# Substitutions at an Antibody Interface: A Worked Example

Target, a Cupin 2 conserved barrel domain-containing protein from Mucorales: MISSTSSVSSSVSKATSTADQYTPIPHFPACLGGEWKNIIKTPYLKTTMKFRAGTSLPPHHFPTMSRITVLSGSMQIDDLQTSQAYILSQSEDCVIPALLVHEIQFLENVEFEFELNSKDMIIYWDFEER

Starting antibody, heavy chain then light chain, each numbered sequentially: VH: EVQLVESGGGLVQPKGSLKLSCAASGFTFSAYYMNWVRQAPGKGLEWVARIKVKSNNYVTYYADSVKDRFTISRDDSQSMLYLQMNNLKTEDTAMYYCVRPHFDYWGQGTSVTVSS VL: DIQMTQSPASLSASVGETVTITCRASGNIDNELAWFQQKQGKSPQLLVYNANYLADGVPSRFSGSGSGTQYSLKINSLQPEDFGSYYCQHQYRLPFTFGGGTKLEIK

Predicted structure:
Amino acid sequence: MISSTSSVSSSVSKATSTADQYTPIPHFPACLGGEWKNIIKTPYLKTTMKFRAGTSLPPHHFPTMSRITVLSGSMQIDDLQTSQAYILSQSEDCVIPALLVHEIQFLENVEFEFELNSKDMIIYWDFEER
Amino acid sequence: EVQLVESGGGLVQPKGSLKLSCAASGFTFSAYYMNWVRQAPGKGLEWVARIKVKSNNYVTYYADSVKDRFTISRDDSQSMLYLQMNNLKTEDTAMYYCVRPHFDYWGQGTSVTVSS
Amino acid sequence: DIQMTQSPASLSASVGETVTITCRASGNIDNELAWFQQKQGKSPQLLVYNANYLADGVPSRFSGSGSGTQYSLKINSLQPEDFGSYYCQHQYRLPFTFGGGTKLEIK
């Protein structure tokens, strides 16, 4: 977005519709409680997500590469193909390859940046692949 | 840009067979689940079949109306999706669409007419 | 299997009017509901996903709402290009069933 989007901050009506409020993440089960904000789709999806401590994401994968950068809190990413676990805390990041089946444990209330090499959220849930 | 182009439709007699093709481009085809959806003339949409990817052992799913008669398959090296239709019935007459999940990209369709 | 009951089956309205189309699921679909527009002789196009998110390029006069088993598509300030058929579809679990459709005619 170009510098003209910074002027949108003077219009609360536009900010309340998309930019600064958490809303449910599409294609995620509602019971997981995950929300996203600051949705950018150019060139690809980049967003801020939050989840509550003690929740988790069941096994899933993406058709394209994704990246997680933790802004606050901590989370554990379980690579279900290698049985390796990765704990990410503030300022740490990782790249998740396309097609890699993984699950996530949210160890603390967490905020993280999520990037997906797709313009839209495309997620495939895999509980049978375990 | 994402493109899905179906082909192979036509006129066929009941109990006959037909194989539909869908050429995909503009995305990494091998990483996406793929679907067939059909629409009988003047009727609504019906999901027909889904195929997963290599890491899921290409698991397939079918609507009850076509199970054991239709086979969905894919060739990831050529970015092709297929639908083999056997023992065709008049109620299989429809426009058949190749669709990428989450159903955001549809081909133009290929028409199948099953008529005696 | 989860069935989608869509109403009305057909609808006539004038340009500038507001219309609402509804879908009811036979079980909880966790907001995994999409709306499609199909113009005569063309493929369906995604309008709304996950109940209330607009697909890219869809005019803001379209909006989706609902939760649980009840969902709606609203078209404000109807335009001539909105003529066609509309379908809901749940994407919660296979089979991904569609509603019966709504044919929207503009006078």

Nothing here has been measured in a lab: the structures are computed, and so is the effect of each substitution, judged by how well a structure prediction model rates the interface.

## CDR-L1, CDR-L2 and CDR-H3

Q: How does changing light-chain Glu32 to Leu together with light-chain Asp56 to Ser alter the way the antibody recognises the target?

A: Recognition is predicted to worsen greatly, so the starting design remains the current lead. In that lead, Glu32 in CDR-L1 hydrogen-bonds to target His27, and Asp56 in CDR-L2 forms a salt bridge with target Lys41, though it also sits near the like charge of target Asp120. The model cannot place the double variant with confidence. Leu cannot hydrogen-bond through its side chain and Ser carries no charge, so both contacts are probably weakened, but this round cannot say which loss matters more.

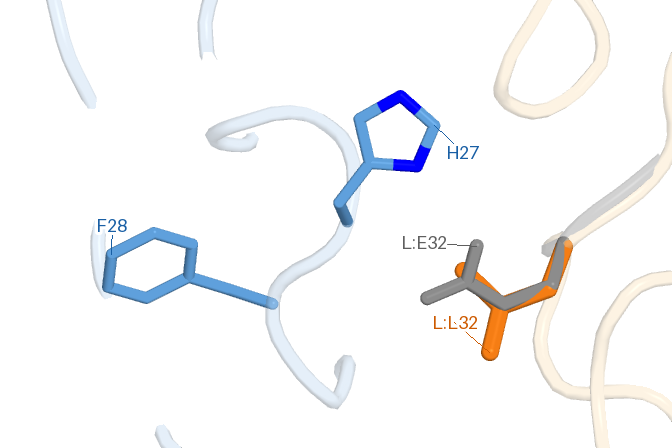
Light-chain Glu32 to Leu, laid onto the earlier design's pose, near target His27 and Phe28, with the old side chain in gray, the new one in orange and the target's residues in blue. In every panel, a dashed line is a polar contact in that particular model; some don't hold up in repeat predictions, and the text doesn't count them.

Q: May I ask you to tell me whether the heavy-chain His102 to Gly variant binds the target less or more avidly than the current lead?

A: Far less avidly, according to the prediction, and the lead stays put. His102 sits in CDR-H3, where its ring rests against target His27 and Ile122. Gly has no side chain to fill that space, which may be why the model no longer settles on a reliable arrangement of the two proteins.

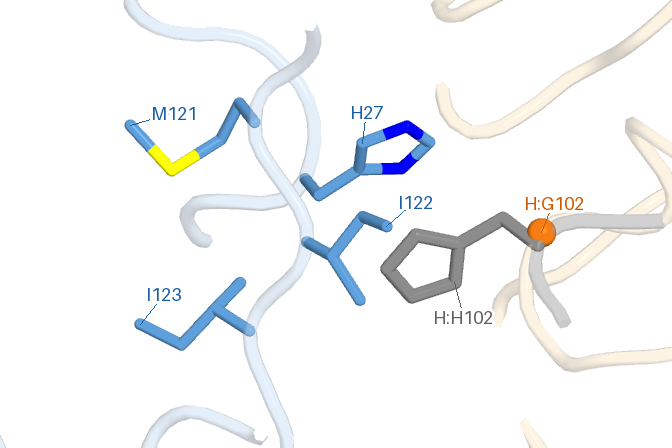
Heavy-chain His102 to Gly, laid onto the earlier design's pose, near target His27, Met121, Ile122 and Ile123.

Q: Does the heavy-chain Arg100 to Trp variant bind the target more tightly than the current lead does?

A: No, far less tightly, the model predicts, and the starting design is kept. Arg100, also in CDR-H3, only grazes target Ile122 to begin with, so there is little contact to lose. The variant has no trustworthy pose to inspect. The contacts do not explain so large a drop, and it is best left as an open question.

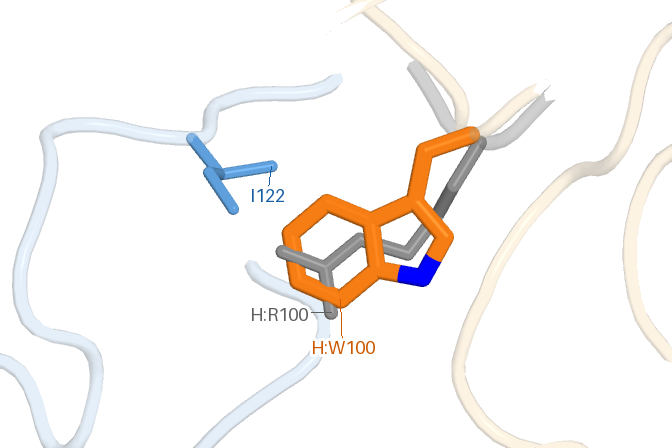
Heavy-chain Arg100 to Trp, laid onto the earlier design's pose, near target Ile122.

## CDR-H1, CDR-L2 and CDR-H3

Q: How does heavy-chain Tyr33 to Lys alter the way the antibody recognises the target?

A: Recognition becomes much worse in the computed ranking; the lead is unchanged. Tyr33 in CDR-H1 lies against target His61 and Tyr124, and its backbone hydrogen-bonds to Tyr124. With Lys the model is unsure how the partners meet. Lys brings a positive charge but no aromatic ring, and the likely cost is the ring's contact with those two target residues.

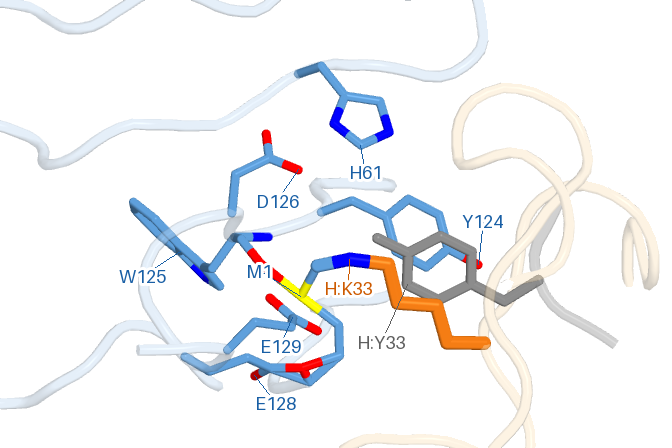
Heavy-chain Tyr33 to Lys, near target His61, Tyr124, Trp125, Asp126 and neighbouring residues.

Q: May I ask you to tell me whether the light-chain Asn50 to Arg variant binds the target less or more avidly than the current lead?

A: Much less avidly, as modelled, so the starting design is still the one to build on. Asn50 in CDR-L2 touches target Pro26, and its side chain hydrogen-bonds to the backbone of target His27. No dependable pose emerges for the Arg variant. Arg is far longer than Asn and charged, so it may simply not fit where a small polar side chain did.

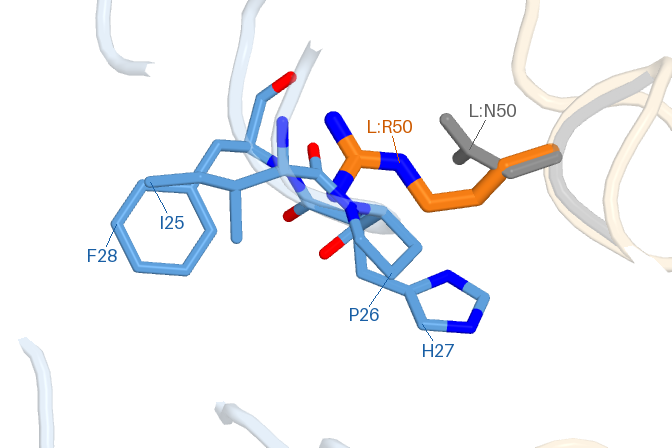
Light-chain Asn50 to Arg, laid onto the earlier design's pose, near target Ile25, Pro26, His27 and Phe28.

Q: Does the heavy-chain His102 to Val variant bind the target more tightly than the current lead does?

A: No, the prediction is that it binds far less tightly, and the lead does not move. This is the CDR-H3 position that rests on target His27 and Ile122. Val, unlike Gly, does offer a greasy side chain, yet the model again fails to commit to a pose. What Val and Gly both lack is the polar, aromatic ring of His, and that ring may be what this spot needs.

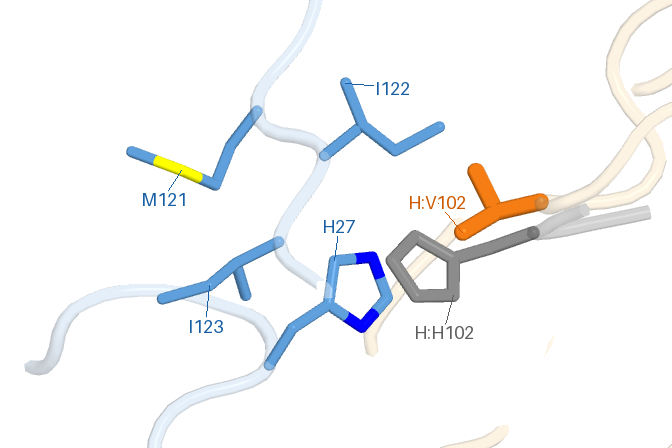
Heavy-chain His102 to Val, near target His27, Met121, Ile122 and Ile123.

## CDR-H1, CDR-H2 and CDR-L1

Q: How does combining heavy-chain Tyr33 to Arg with heavy-chain Ser55 to Thr alter the way the antibody recognises the target?

A: Recognition is expected to suffer badly, and the starting design stays in front. Arg33 keeps the backbone hydrogen bond to target Tyr124 and still lies against that residue. It even adds a salt bridge with target Asp126 and a hydrogen bond to the backbone of target Trp125. However, it no longer rests on target His61, and elsewhere light-chain Asp56 loses its salt bridge with target Lys41. Thr55, in CDR-H2, makes only light contact with target His61, Leu99 and Val101, much as Ser55 did with Leu99. The new polar contacts apparently do not repay the lost ones, though the two substitutions cannot be separated.

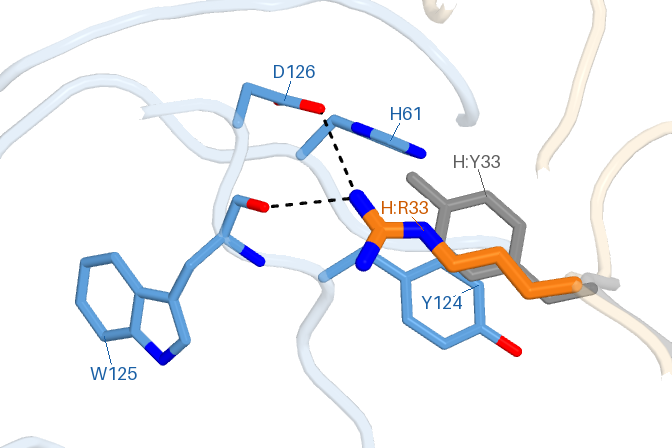
Heavy-chain Tyr33 to Arg, near target His61, Tyr124, Trp125 and Asp126.

Q: May I ask you to tell me whether the heavy-chain Asn56 to Arg variant binds the target less or more avidly than the current lead?

A: More avidly, the model predicts, and this variant becomes the new current lead. Asn56 in CDR-H2 had only glancing contact with target His61, Asp126 and Glu129. Arg56 lies against His61 and Asp126 and forms a salt bridge with Asp126. A long, positively charged side chain plausibly suits this acidic stretch of the target.

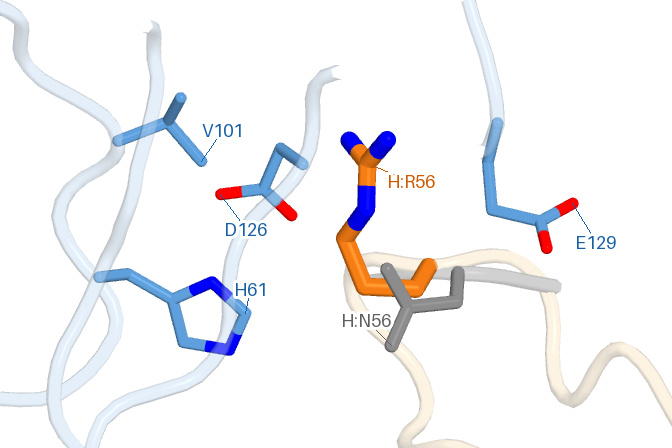
Heavy-chain Asn56 to Arg, near target His61, Val101, Asp126 and Glu129.

Q: Does the light-chain Glu32 to Gln variant bind the target more tightly than the current lead does?

A: No, less tightly by prediction, although the drop is not among the large ones. The lead with heavy-chain Arg56 is retained. Glu32 in CDR-L1 hydrogen-bonds to target His27; Gln32 loses that bond and has only slight contact with target Pro29. Gln is close to Glu in size and still polar, so the missing negative charge is the likeliest cause.

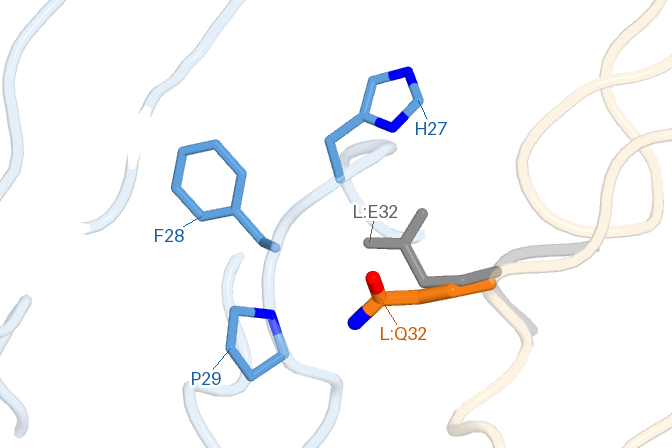
Light-chain Glu32 to Gln, near target His27, Phe28 and Pro29.

## CDR-H1, CDR-H2 and CDR-L2

Q: How does heavy-chain Tyr32 to Gln alter the way the antibody recognises the target?

A: Recognition is much poorer in the model's estimate, and the lead holds. Tyr32 in CDR-H1 nestles against target Pro63 and Ile122. Gln32 keeps Pro63, loses Ile122 and gains a hydrogen bond to target Tyr124. The whole binding pose shifts, and light-chain Glu32 picks up a salt bridge with target Arg130. Even with those gains the variant ranks far lower, perhaps because Gln cannot replace a large aromatic surface.

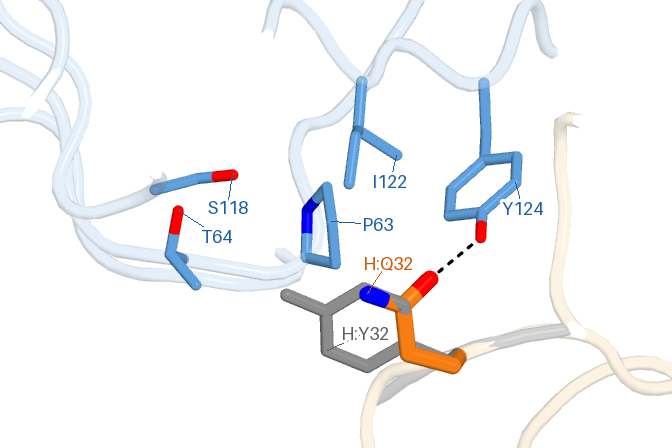
Heavy-chain Tyr32 to Gln, near target Pro63, Thr64, Ser118, Ile122 and Tyr124.

Q: May I ask you to tell me whether the heavy-chain Tyr32 to Thr variant binds the target less or more avidly than the current lead?

A: Far less avidly, on the computed evidence, so the lead is untouched. The same contacts with target Pro63 and Ile122 are at stake, and this time the model offers no pose it trusts. Thr is small and has no ring, so it probably leaves much of Tyr32's nonpolar contact unfilled.

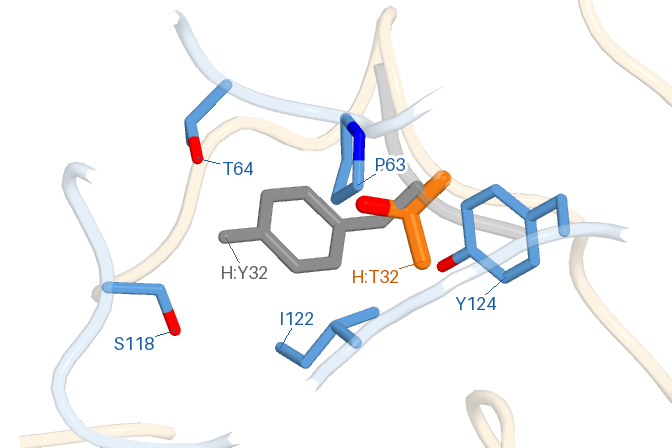
Heavy-chain Tyr32 to Thr, near target Pro63, Thr64, Ser118, Ile122 and Tyr124.

Q: Does the variant with heavy-chain Lys52 to Leu and light-chain Leu54 to Phe bind the target more tightly than the current lead does?

A: No, it is predicted to bind far less tightly, and the lead carries on. Lys52 in CDR-H2 forms a salt bridge with target Glu129; uncharged Leu52 can only brush past that residue. Light-chain position 54, in CDR-L2, has no lasting target contact before or after. Light-chain Glu32 also trades its hydrogen bond with target His27 for a salt bridge with target Arg130. Losing the Lys52 charge may contribute, but the pairing prevents a firm verdict.

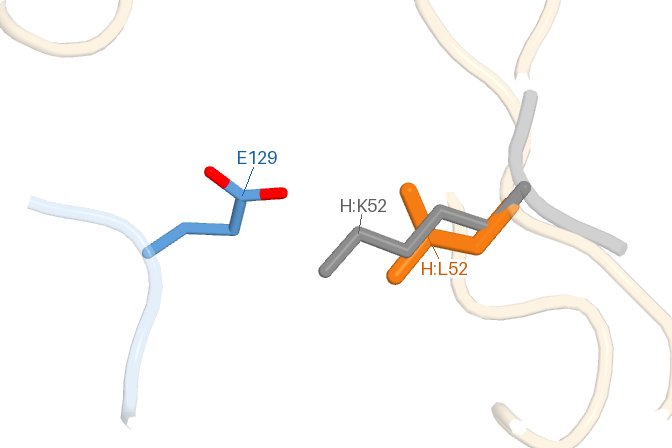
Heavy-chain Lys52 to Leu, near target Glu129.

Q: How does heavy-chain Tyr33 to Thr alter the way the antibody recognises the target?

A: Recognition deteriorates sharply, the model suggests, and the lead is kept. Tyr33 is the CDR-H1 residue that lies against target His61 and Tyr124. With Thr there is no confident placement from which to read new contacts. Thr, like Lys and Arg at this position, has no aromatic ring, which is consistent with the ring being the feature that counts.

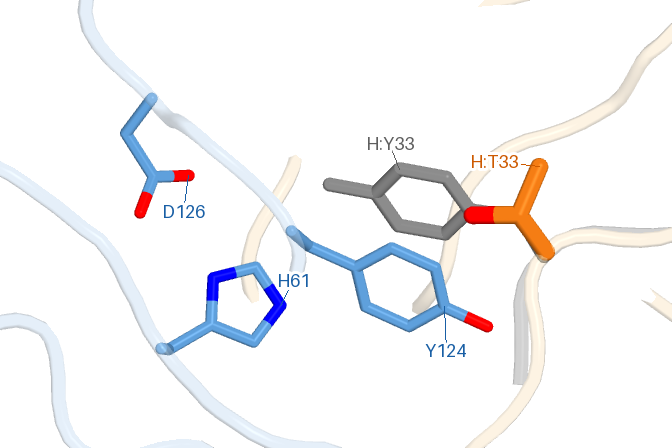
Heavy-chain Tyr33 to Thr, laid onto the earlier design's pose, near target His61, Tyr124 and Asp126.

Q: May I ask you to tell me whether the variant with light-chain Asn50 to Asp and light-chain Leu54 to Glu binds the target less or more avidly than the current lead?

A: Less avidly, by the model's reckoning, though not drastically so; the lead remains. Asp50 preserves the contact with target Pro26 and the hydrogen bond to the backbone of target His27, and it also touches the His27 side of the site. Glu54 comes only lightly near target Lys41. The pose shifts as well. Since the local contacts look intact, they do not explain the decline, and neither substitution can be singled out.

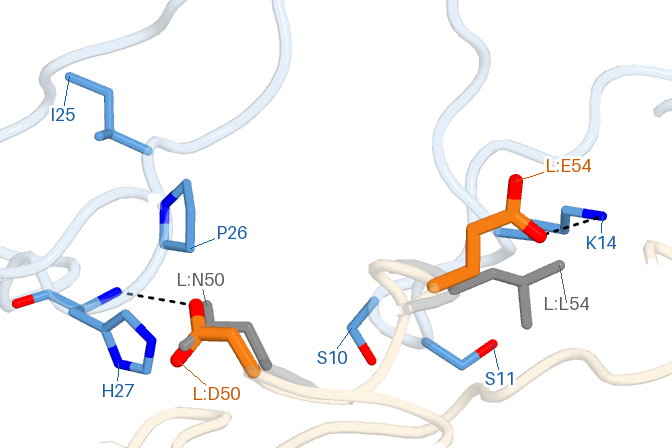
Light-chain Asn50 to Asp and Leu54 to Glu, near target Ser10, Ser11, Lys14, Ile25, Pro26 and His27.

## CDR-H3, CDR-H2 and CDR-L3

Q: Does the heavy-chain Asp104 to Tyr variant bind the target more tightly than the current lead does?

A: Yes, more tightly, in the model's view, and it takes over as the current lead. Asp104 in CDR-H3 sat close to target Asp120, two negative charges side by side. Tyr104 rests against Asp120 instead, so the gain may come from removing that repulsion and adding contact. It comes even though heavy-chain Lys52 loses its salt bridge with target Glu129.

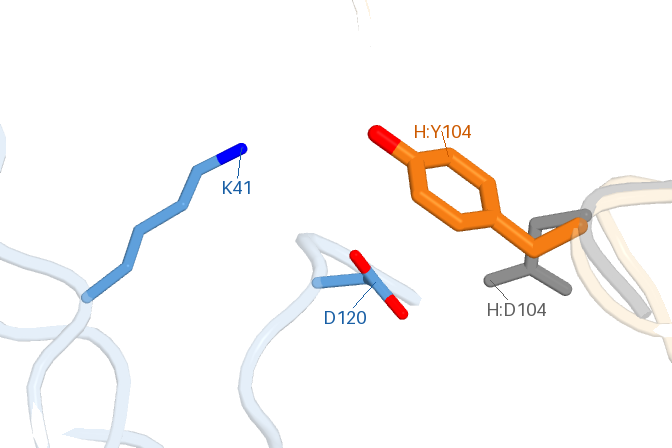
Heavy-chain Asp104 to Tyr, near target Lys41 and Asp120.

Q: How does pairing heavy-chain Ser55 to Ile with light-chain Tyr92 to Phe alter the way the antibody recognises the target?

A: Recognition improves, according to the prediction, and the pair is carried forward as the new lead. Ser55 in CDR-H2 had no lasting contact; Ile55 lies against target His61 and Leu99, where a nonpolar side chain plausibly fits. Phe92 in CDR-L3 merely skims target Glu128 and Arg130. Nearby, heavy-chain Arg50 gains a salt bridge with Glu128, and heavy-chain Arg56 gains a hydrogen bond to His61. Ile55 makes the clearer new contact, but the pair was tried only together.

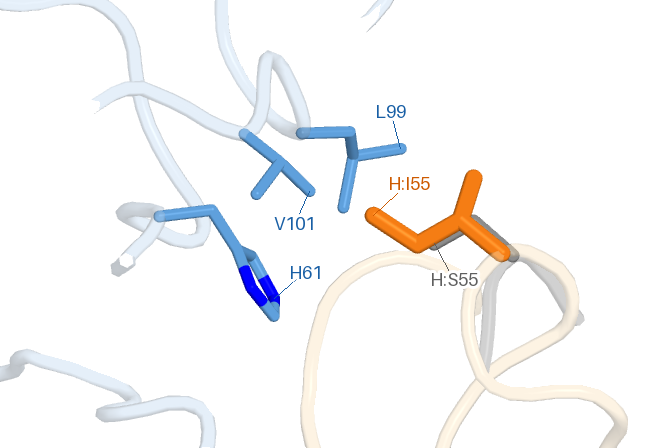
Heavy-chain Ser55 to Ile, near target His61, Leu99 and Val101.

Q: May I ask you to tell me whether the light-chain Phe96 to Tyr variant binds the target less or more avidly than the current lead?

A: About equally avidly, as far as the model can tell, so the lead is not replaced. Phe96 in CDR-L3 has no steady contact with the target, and Tyr96 only skirts target Glu128. With so little contact either way, a neutral result is unsurprising.

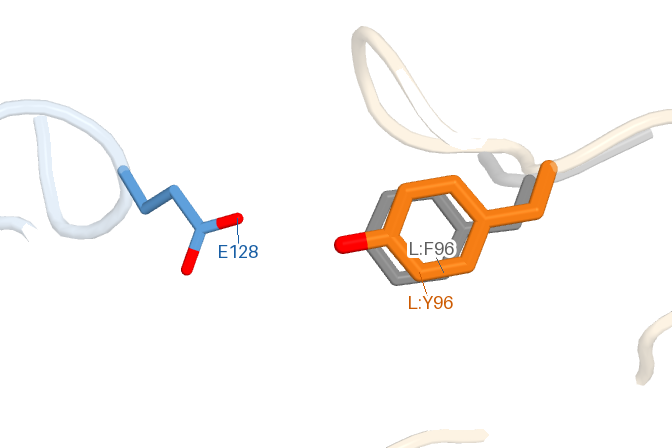
Light-chain Phe96 to Tyr, near target Glu128.

## The best design and what this target wants

The best design overall carries heavy-chain Ile55, Arg56 and Tyr104 and light-chain Phe92. It is predicted to be far better than the start, with a confidently modelled interface.

Best design, heavy chain then light chain: VH: EVQLVESGGGLVQPKGSLKLSCAASGFTFSAYYMNWVRQAPGKGLEWVARIKVKIRNYVTYYADSVKDRFTISRDDSQSMLYLQMNNLKTEDTAMYYCVRPHFYYWGQGTSVTVSS VL: DIQMTQSPASLSASVGETVTITCRASGNIDNELAWFQQKQGKSPQLLVYNANYLADGVPSRFSGSGSGTQYSLKINSLQPEDFGSYYCQHQFRLPFTFGGGTKLEIK

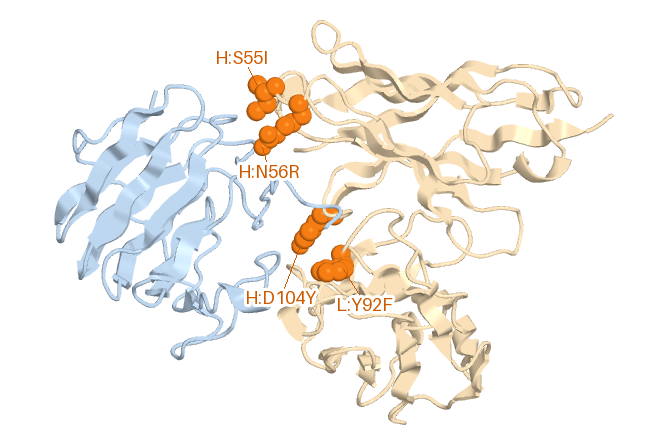
The whole final complex, with the target in pale blue, the antibody in pale orange and the side chains that differ from the start as orange spheres.

The predictions favor an aromatic core on the heavy chain. Tyr33 should stay aromatic to meet target His61 and Tyr124: Lys and Thr each fare far worse, as does Arg alongside a second substitution. Tyr32 belongs against target Pro63 and Ile122, where Gln and Thr both fail badly in the model. His102, against target His27 and Ile122, tolerates neither Gly nor Val. Arg100 is also best left alone, at least against Trp, for reasons the contacts do not show.

Around that core, charge should match the target. Arg at heavy-chain 56 suits target Asp126, while an acidic residue at heavy-chain 104 faces target Asp120 and is better replaced by Tyr. Ile at heavy-chain 55 looks favorable beside target His61 and Leu99, with the caution that it arrived with Phe92. Lys52 is less clear: the Leu variant ranks far lower in a pair, yet the best design does without its salt bridge.

On the light chain, the predictions favor keeping Glu32 near target His27, since even Gln is worse. Asn50 should remain small and polar; Arg is far worse, and Asp is worse in a pair. Asp56 pairs with target Lys41, but its value was never isolated. Position 96 appears tolerant of Phe or Tyr, so it offers little leverage.

The general advice is to avoid giving up aromatic surface for a new polar contact, to avoid placing negative charge beside target Asp120, and to look for gains where a side chain has little contact yet lies near an unmet charge or a nonpolar patch.